Scientist: The target is a bacterial Rrf2 family transcriptional regulator: MQISSRFTLAIHIFACVDTFKDDYKVTSDFIAGSTNVNPVIIRKILGQLKAAGLIEVARGTGGTTIAKPLSEITFLDIYRAVECVEENQLFHFHENPNTACPVGRNIHHVLDEKLDRVQKAMERELQSITLEDVREDLKKYLEQENNK

The starting minibinder is: DLAERRERRENGAYAKYPELVRRHGAHVYRRLMERRGVSDAAIEARIASLSNLDLADELDRVLEEEERRYQ

Backbone model:
């Protein structure tokens, strides 16, 4: 199992909203022009981000705004908002190991702490990266393009 | 509320990257007008007739119209 394309699409959405917020109404159709992803899928992701309190969508016009400072929105926040399947877990333990087998009755004892440690390491790394980091990197590339 | 929009655009990406921002706005406009069945010639003539601010205003109107269809 892998982190889905919804994660990178969500970050791309935030980048579009932040970049163009003062120039255009950043709706699902506007974002689709940048992502080349169907507006229906964009609207689904916008719904997830709104439910997580990360964006707002203007009534009537559909324009998207970011609800928090970019430095307060981490990759972990985004991961949790859009990767909601099975409570945001990397690992999905197989069900009902045979307890009549000494391996089967002990496999959770052997693996649970190890898998939790990996899960937590991923979450710590996601927590360390913010949308402000994304904005700063994007700004550098835009400035380089404009100076050519 | 046109005055507020114009003031916001003075602080936006248009002020820093006018050609890039216009090119992207025109790209989105073409996609929407093609979806409506407008000919390529009519689309390009319209874009060429509009200043940066007028194109931005027109695109905002089209985007709002499309959003109403998602109701």
């Amino acid at each position: 199992m892998q982190i889905s394309s919804r994660f990178t699409l969500a970050i791309h959405i935030f980048a579009c909203v932040d970049t163009f917020k003062d120039d255009y109404k950043v709706t699902s159709d506007f974002i689709a022009g940048s992502t080349n992803v169907n507006p229906v899928i964009i609207r689904k992701i916008l719904g997830q981000l709104k439910a997580a309190g990360l964006i707002e969508v203007a009534r009537g016009t559909g324009g998207t705004t970011i609800a928090k400072p970019l430095s307060e929105i981490t990759f972990l926040d985004i991961y949790r908002a859009v990767e909601c399947v099975e409570e945001n877990q990397l690992f999905h333990f197989h069900e009902n190991p045979n307890t009549a087998c000494p391996v089967g009755r002990n496999i959770h004892h052997v693996l649970d702490e190890k898998l939790d440690r990996v899960q937590k390491a991923m979450e710590r790394e996601l927590q360390s990266i913010t949308l402000e980091d994304v904005r700063e990197d994007l700004k550098k590339y835009l400035e380089q393009e404009n100076n050519k | 509320d046109l005055a507020e929009r114009r003031e916001r655009r003075e602080n936006g990406a248009y002020a820093k990257y006018p050609e890039l921002v216009r090119r992207h706005g025109a790209h989105v406009y073409r996609r929407l007008m093609e979806r409506r069945g407008v000919s390529d010639a009519a689309i390009e003539a319209r874009i060429a007739s509009l200043s940066n601010l007028d194109l931005a205003d027109e695109l905002d109107r089209v985007l709002e119209e499309e959003e109403r269809r998602y109701q």

Colleague: Every structure and outcome here is predicted by computation, and none is measured.

Scientist: What does A13E/G25A/A56G do? The binder's loop residue A13 hydrogen-bonds through its backbone to target D23, while G25 in helix 2 grazes target Y24 and A56 in helix 4 rests against it.

Colleague: It is expected to hurt badly, so the parent stays. No reliable binding mode emerges. Acid near target D23 and reshaping around target Y24 are both plausible causes.

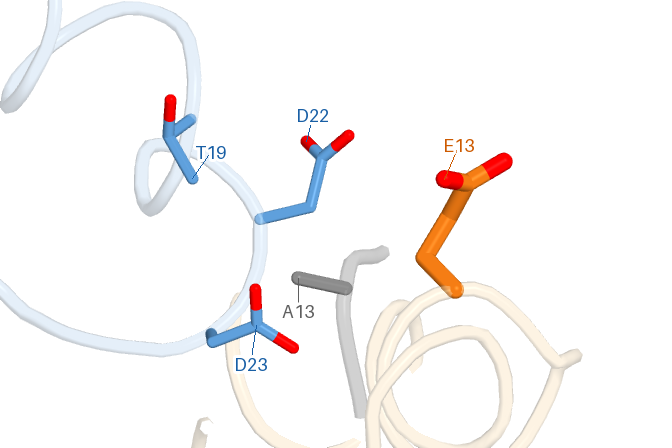
A13E overlaid on the parent's pose near target T19, D22 and D23, with the old side chain gray, the new one orange and target residues blue. These views use one predicted model apiece and draw its polar contacts as dashes; a bond that most other predictions lack is treated as absent in the text.

Scientist: And L59D/L63P/E66Y, all in helix 4? L59 touches target Y24, L63 lies against target K25, D29 and F30, and E66 sits near the like-charged D29.

Colleague: The calculation strongly disfavors it and cannot place the binder with confidence. Proline may disrupt the helix, and aspartate puts charge into a nonpolar contact.

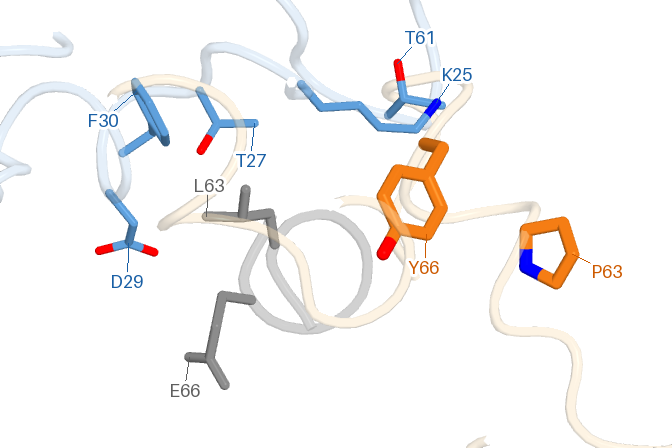
L63P and E66Y overlaid on the parent's pose near target K25, D29 and F30.

Scientist: What about R8V/N11I/E67D? In helix 1, R8 bonds to target D22 and K21's backbone, and N11 skims D22. E67 in helix 4 touches target T27, T61 and G62 and hydrogen-bonds to S28.

Colleague: That is expected to hurt. V8 and I11 make no lasting contact, D67 hardly reaches the target, and binder Y70 loses its hydrogen bonds. Losing polar contacts at both ends probably adds up.

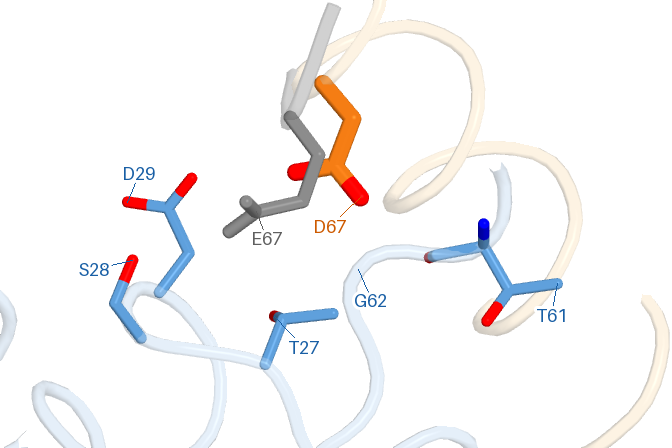
E67D beside target T27, S28, T61 and G62.

Scientist: D60N? This helix 4 aspartate lies against target Y24 and K25 and hydrogen-bonds to K25's backbone.

Colleague: The calculation favors it, and it becomes the parent. N60 keeps those contacts and adds a hydrogen bond to target D23's backbone. The likely reason is that an amide can donate a hydrogen bond where aspartate cannot, and brings no negative charge to an acidic loop.

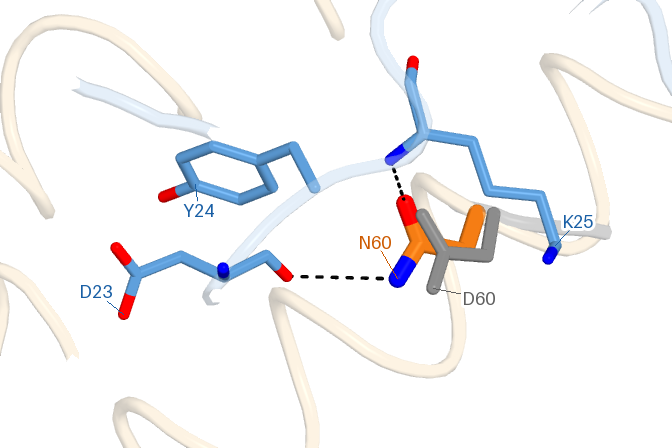
D60N beside target D23, Y24 and K25.

Scientist: How does Y17K/R31H/N60Q fare? Loop residue Y17 covers target L142, E143 and N146. R31 in helix 2 touches target G33 and hydrogen-bonds to A32 and N36, and N60 holds the target backbone.

Colleague: It is expected to hurt greatly, leaving no dependable pose. Losing the aromatic ring or lengthening the amide could be responsible, but the changes cannot be separated.

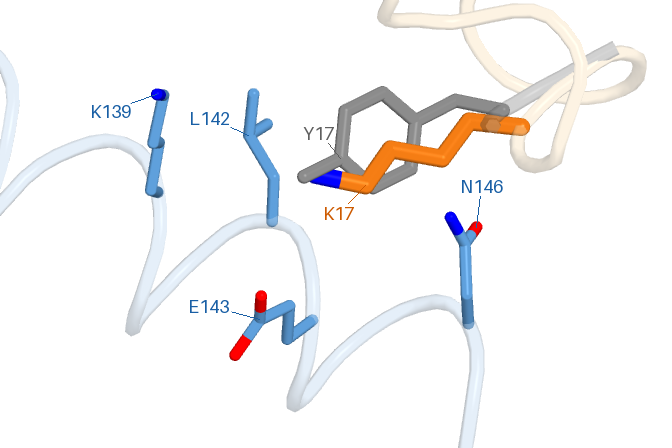
Y17K near target L142, E143 and N146.

Scientist: And I43V, in helix 3, which has no consistent target contact?

Colleague: The calculation is indifferent, so the parent stays. Valine also stays clear of the target, which probably explains why.

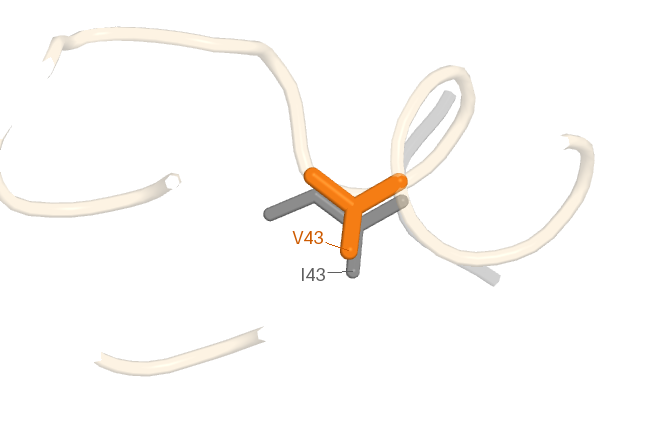
I43V, with no target residue close enough to draw.

Scientist: Y14G/E67R? Loop residue Y14 touches and hydrogen-bonds to target D23 and Y24, and E67 bonds to target S28.

Colleague: This mutant is disfavored. G14 loses contact, while R67 trades S28 for the backbone of target G60 and T61. Glycine may loosen the binder's loop, though either change could matter.

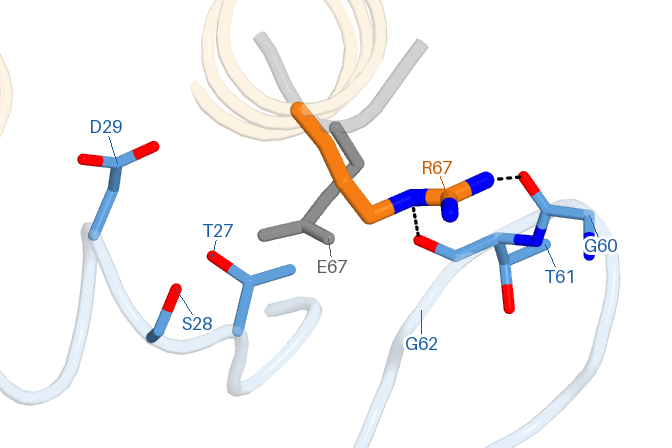
E67R near target S28, G60, T61 and G62.

Scientist: What of M33Q, at a helix 2 position off the interface?

Colleague: It is expected to make little difference and is not kept. Glutamine suits a helix and does not engage the target either.

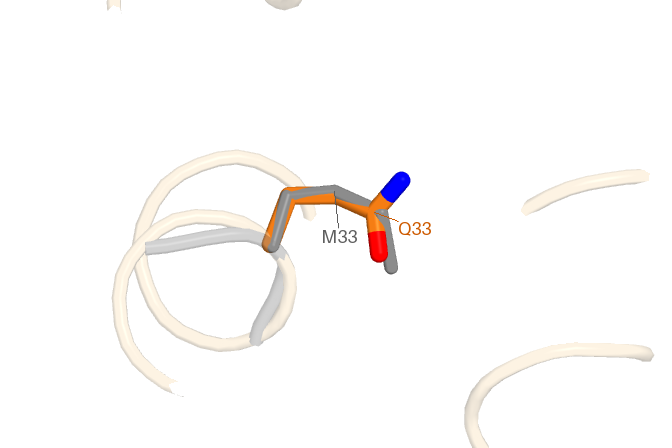
M33Q, with no target residue within drawing range.

Scientist: Next is A13M/R35E. A13 has its backbone bond to target D23, and R35 in helix 2 forms a salt bridge with target D29.

Colleague: The calculation disfavors it. M13 keeps the bond and reaches target T19, but E35 loses the bridge. Reversing the charge facing an aspartate is the likelier cost.

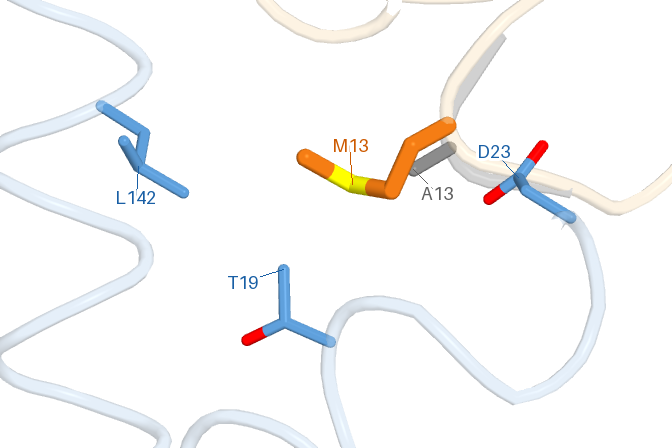
A13M near target T19, D23 and L142.

Scientist: And A13S/L32K/R35Y? Besides those two positions, it alters L32 in helix 2, which leans on target D29.

Colleague: It is expected to hurt a great deal. S13 bonds to target T19's backbone, K32 takes over the bridge to D29, and Y35 disengages. Binder Y14 also stops resting against target Y24. Apparently a relocated bridge does not offset the losses.

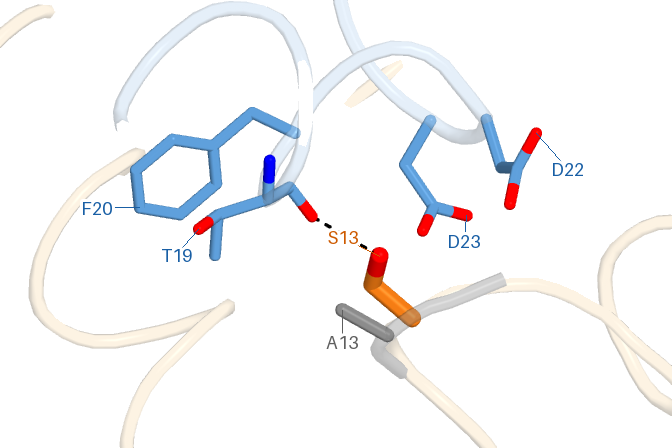
A13S near target T19, F20 and D23.

Scientist: N11H/L20F/A56Y? N11 skims target D22, L20 in helix 2 brushes target L142, E145 and N146, and A56 meets target Y24.

Colleague: This one is heavily disfavored. H11 remains marginal, and the new phenylalanine contacts target F20 and L142. Y56 still meets target Y24, but binder Y14 loses its hold there, which suggests crowding.

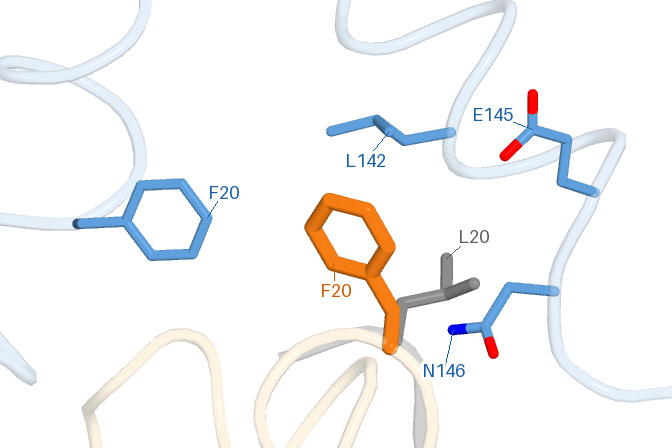
L20F among target F20, L142, E145 and N146.

Scientist: What about E64D in helix 4? E64 bridges to target K25 and touches T61.

Colleague: The prediction is essentially unchanged, as is the parent. The shorter acid gives up T61 but keeps the salt bridge, which may be enough.

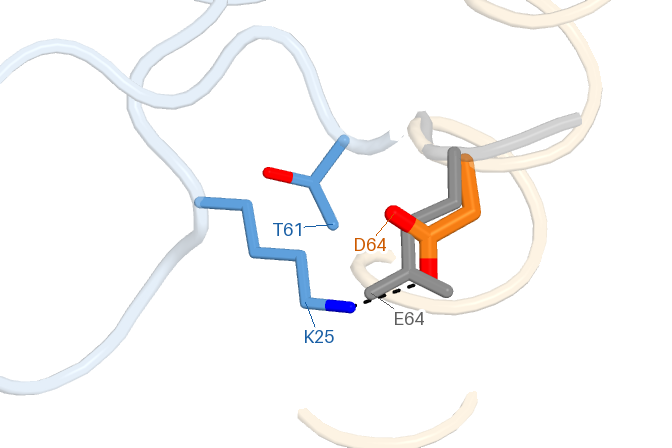
E64D near target K25 and T61.

Scientist: And N60H, replacing the amide that bonds to the backbone of target D23 and K25?

Colleague: The calculation disfavors it sharply. H60 merely touches K25, losing the hydrogen bonds and the contact with target Y24. The ring probably cannot match asparagine's geometry.

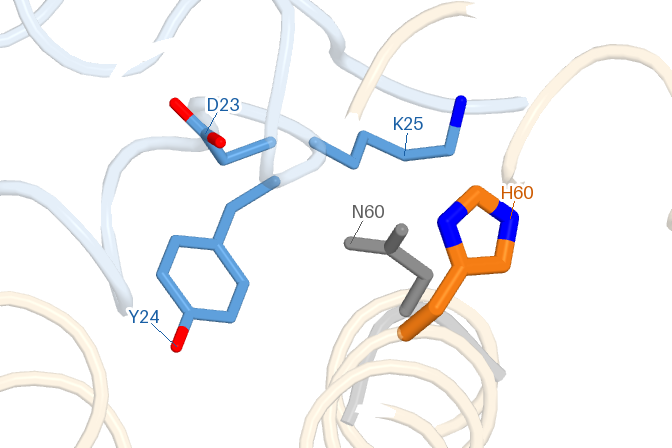
N60H beside target D23, Y24 and K25.

Scientist: Y14R/R31M? Y14 engages target D23 and Y24, while R31 touches target G33 and bonds to A32 and N36.

Colleague: The pair is expected to help and becomes the parent. R14 retains only its touch on D23, and M31 only its touch on G33. With hydrogen bonds lost, the contacts do not explain the gain, and neither change can claim it alone.

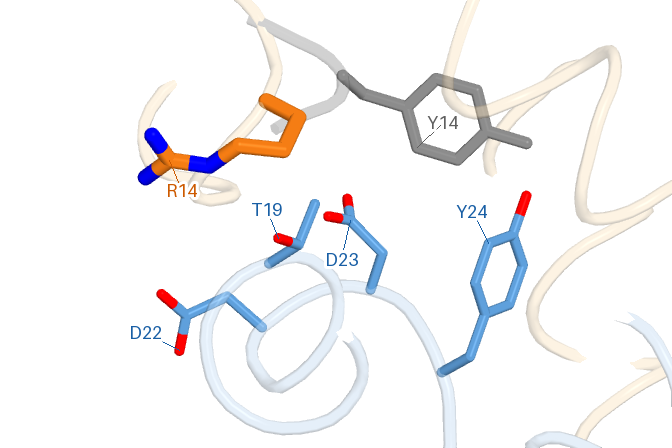
Y14R near target D22, D23 and Y24.

Scientist: How about A13H/L32K/Q71H? A13 now only grazes target D23, L32 leans on target D29, and the terminal Q71 bonds to target G60's backbone.

Colleague: It is expected to hurt considerably. H13 stays marginal and H71 lets go. K32 pairs with D29 while binder R35 loses its bridge, so the two may compete.

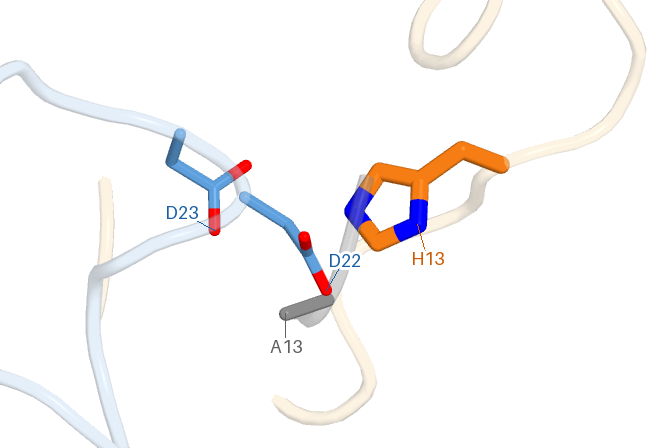
A13H near target D22 and D23, with the parent overlaid on the new pose.

Scientist: L53D, in helix 4 and without a regular target contact?

Colleague: It comes out neutral and is not adopted. Aspartate also stays off the target, presumably leaving its charge in solvent.

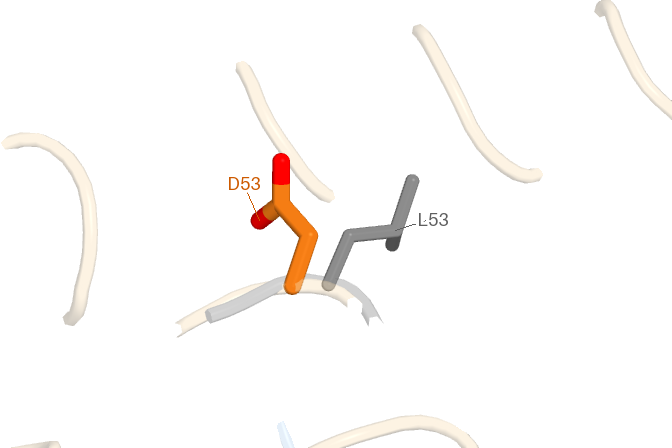
L53D, with no target residue near enough to show.

Scientist: K16Q/H24F/Y70R? Loop residue K16 bridges to target E143, sits near K139 and bonds through its backbone to N146. H24 in helix 2 contacts target F20, F30 and S34, and Y70 in helix 4 contacts target D29 and R43.

Colleague: The calculation has no real preference, so the parent stays. Q16 keeps only the backbone bond, and F24 adds target G33 to histidine's contacts. R70 bridges to D29 but faces the positive R43. Gains and losses may cancel.

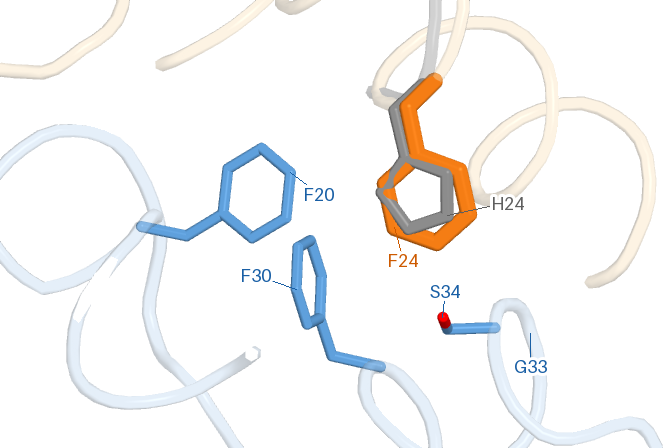
H24F against target F20, F30, G33 and S34.

Scientist: And R14L/M33Q/L53D? R14 touches target D23, and the other two lie off the interface.

Colleague: It is favored by the calculation and carried forward. L14 rests against D23 and regains the backbone hydrogen bond, while binder L20 settles against target E145 and N146. Q33 and D53 stay off the target and are neutral when tried singly, so leucine is the likeliest contributor, though it is never tested alone.

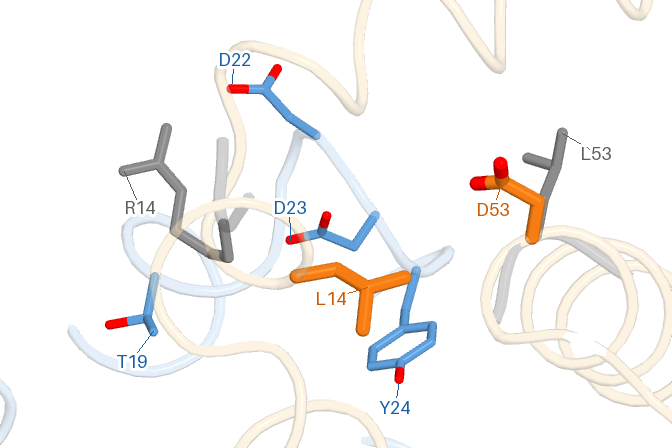
R14L and L53D, with target T19, D22, D23 and Y24.

Scientist: Which design is best overall?

Colleague: That mutant, which carries Y14L/R31M/M33Q/L53D/D60N relative to the start. It is strongly favored over the starting design and has a confidently predicted interface: DLAERRERRENGALAKYPELVRRHGAHVYRMLQERRGVSDAAIEARIASLSNDDLADELNRVLEEEERRYQ

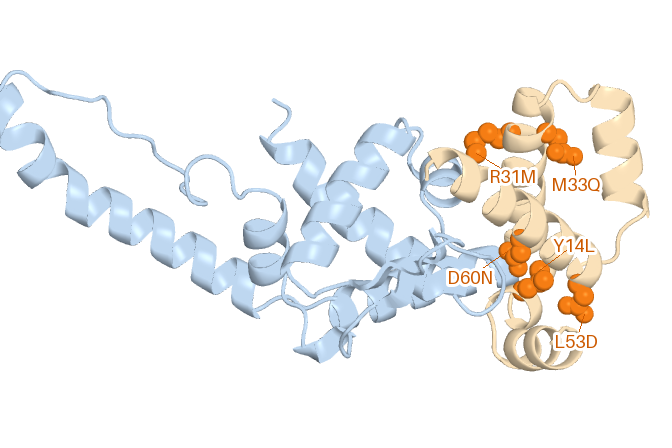
The final complex, with the target pale blue, the binder pale orange and side chains that differ from the start as orange spheres.

Scientist: So what does this target want from a binder?

Colleague: The predictions favor a close fit around the target's D23, Y24 and K25 loop. The clearest preference is asparagine at binder position 60, bonding to that backbone. Binder V21, A56, L59 and L63 supply nonpolar surface around target Y24 and F30, and a ring at binder position 24 meets target F20 and F30. The best design has leucine at 14 and methionine at 31, so their original polar side chains appear dispensable.

Around that core, the favored designs keep binder R35 paired with target D29, an acid at 64 near target K25, E67 reaching target S28, and Y17 against target L142. Binder positions 33, 43 and 53 tolerate the changes tried.

The firmest thing to avoid is histidine at 60. On the weaker evidence of combined changes, the predictions also discourage proline in helix 4, charge at 59, bulk at 56, glycine at 14, lysine at 32, and replacing A13 or R35.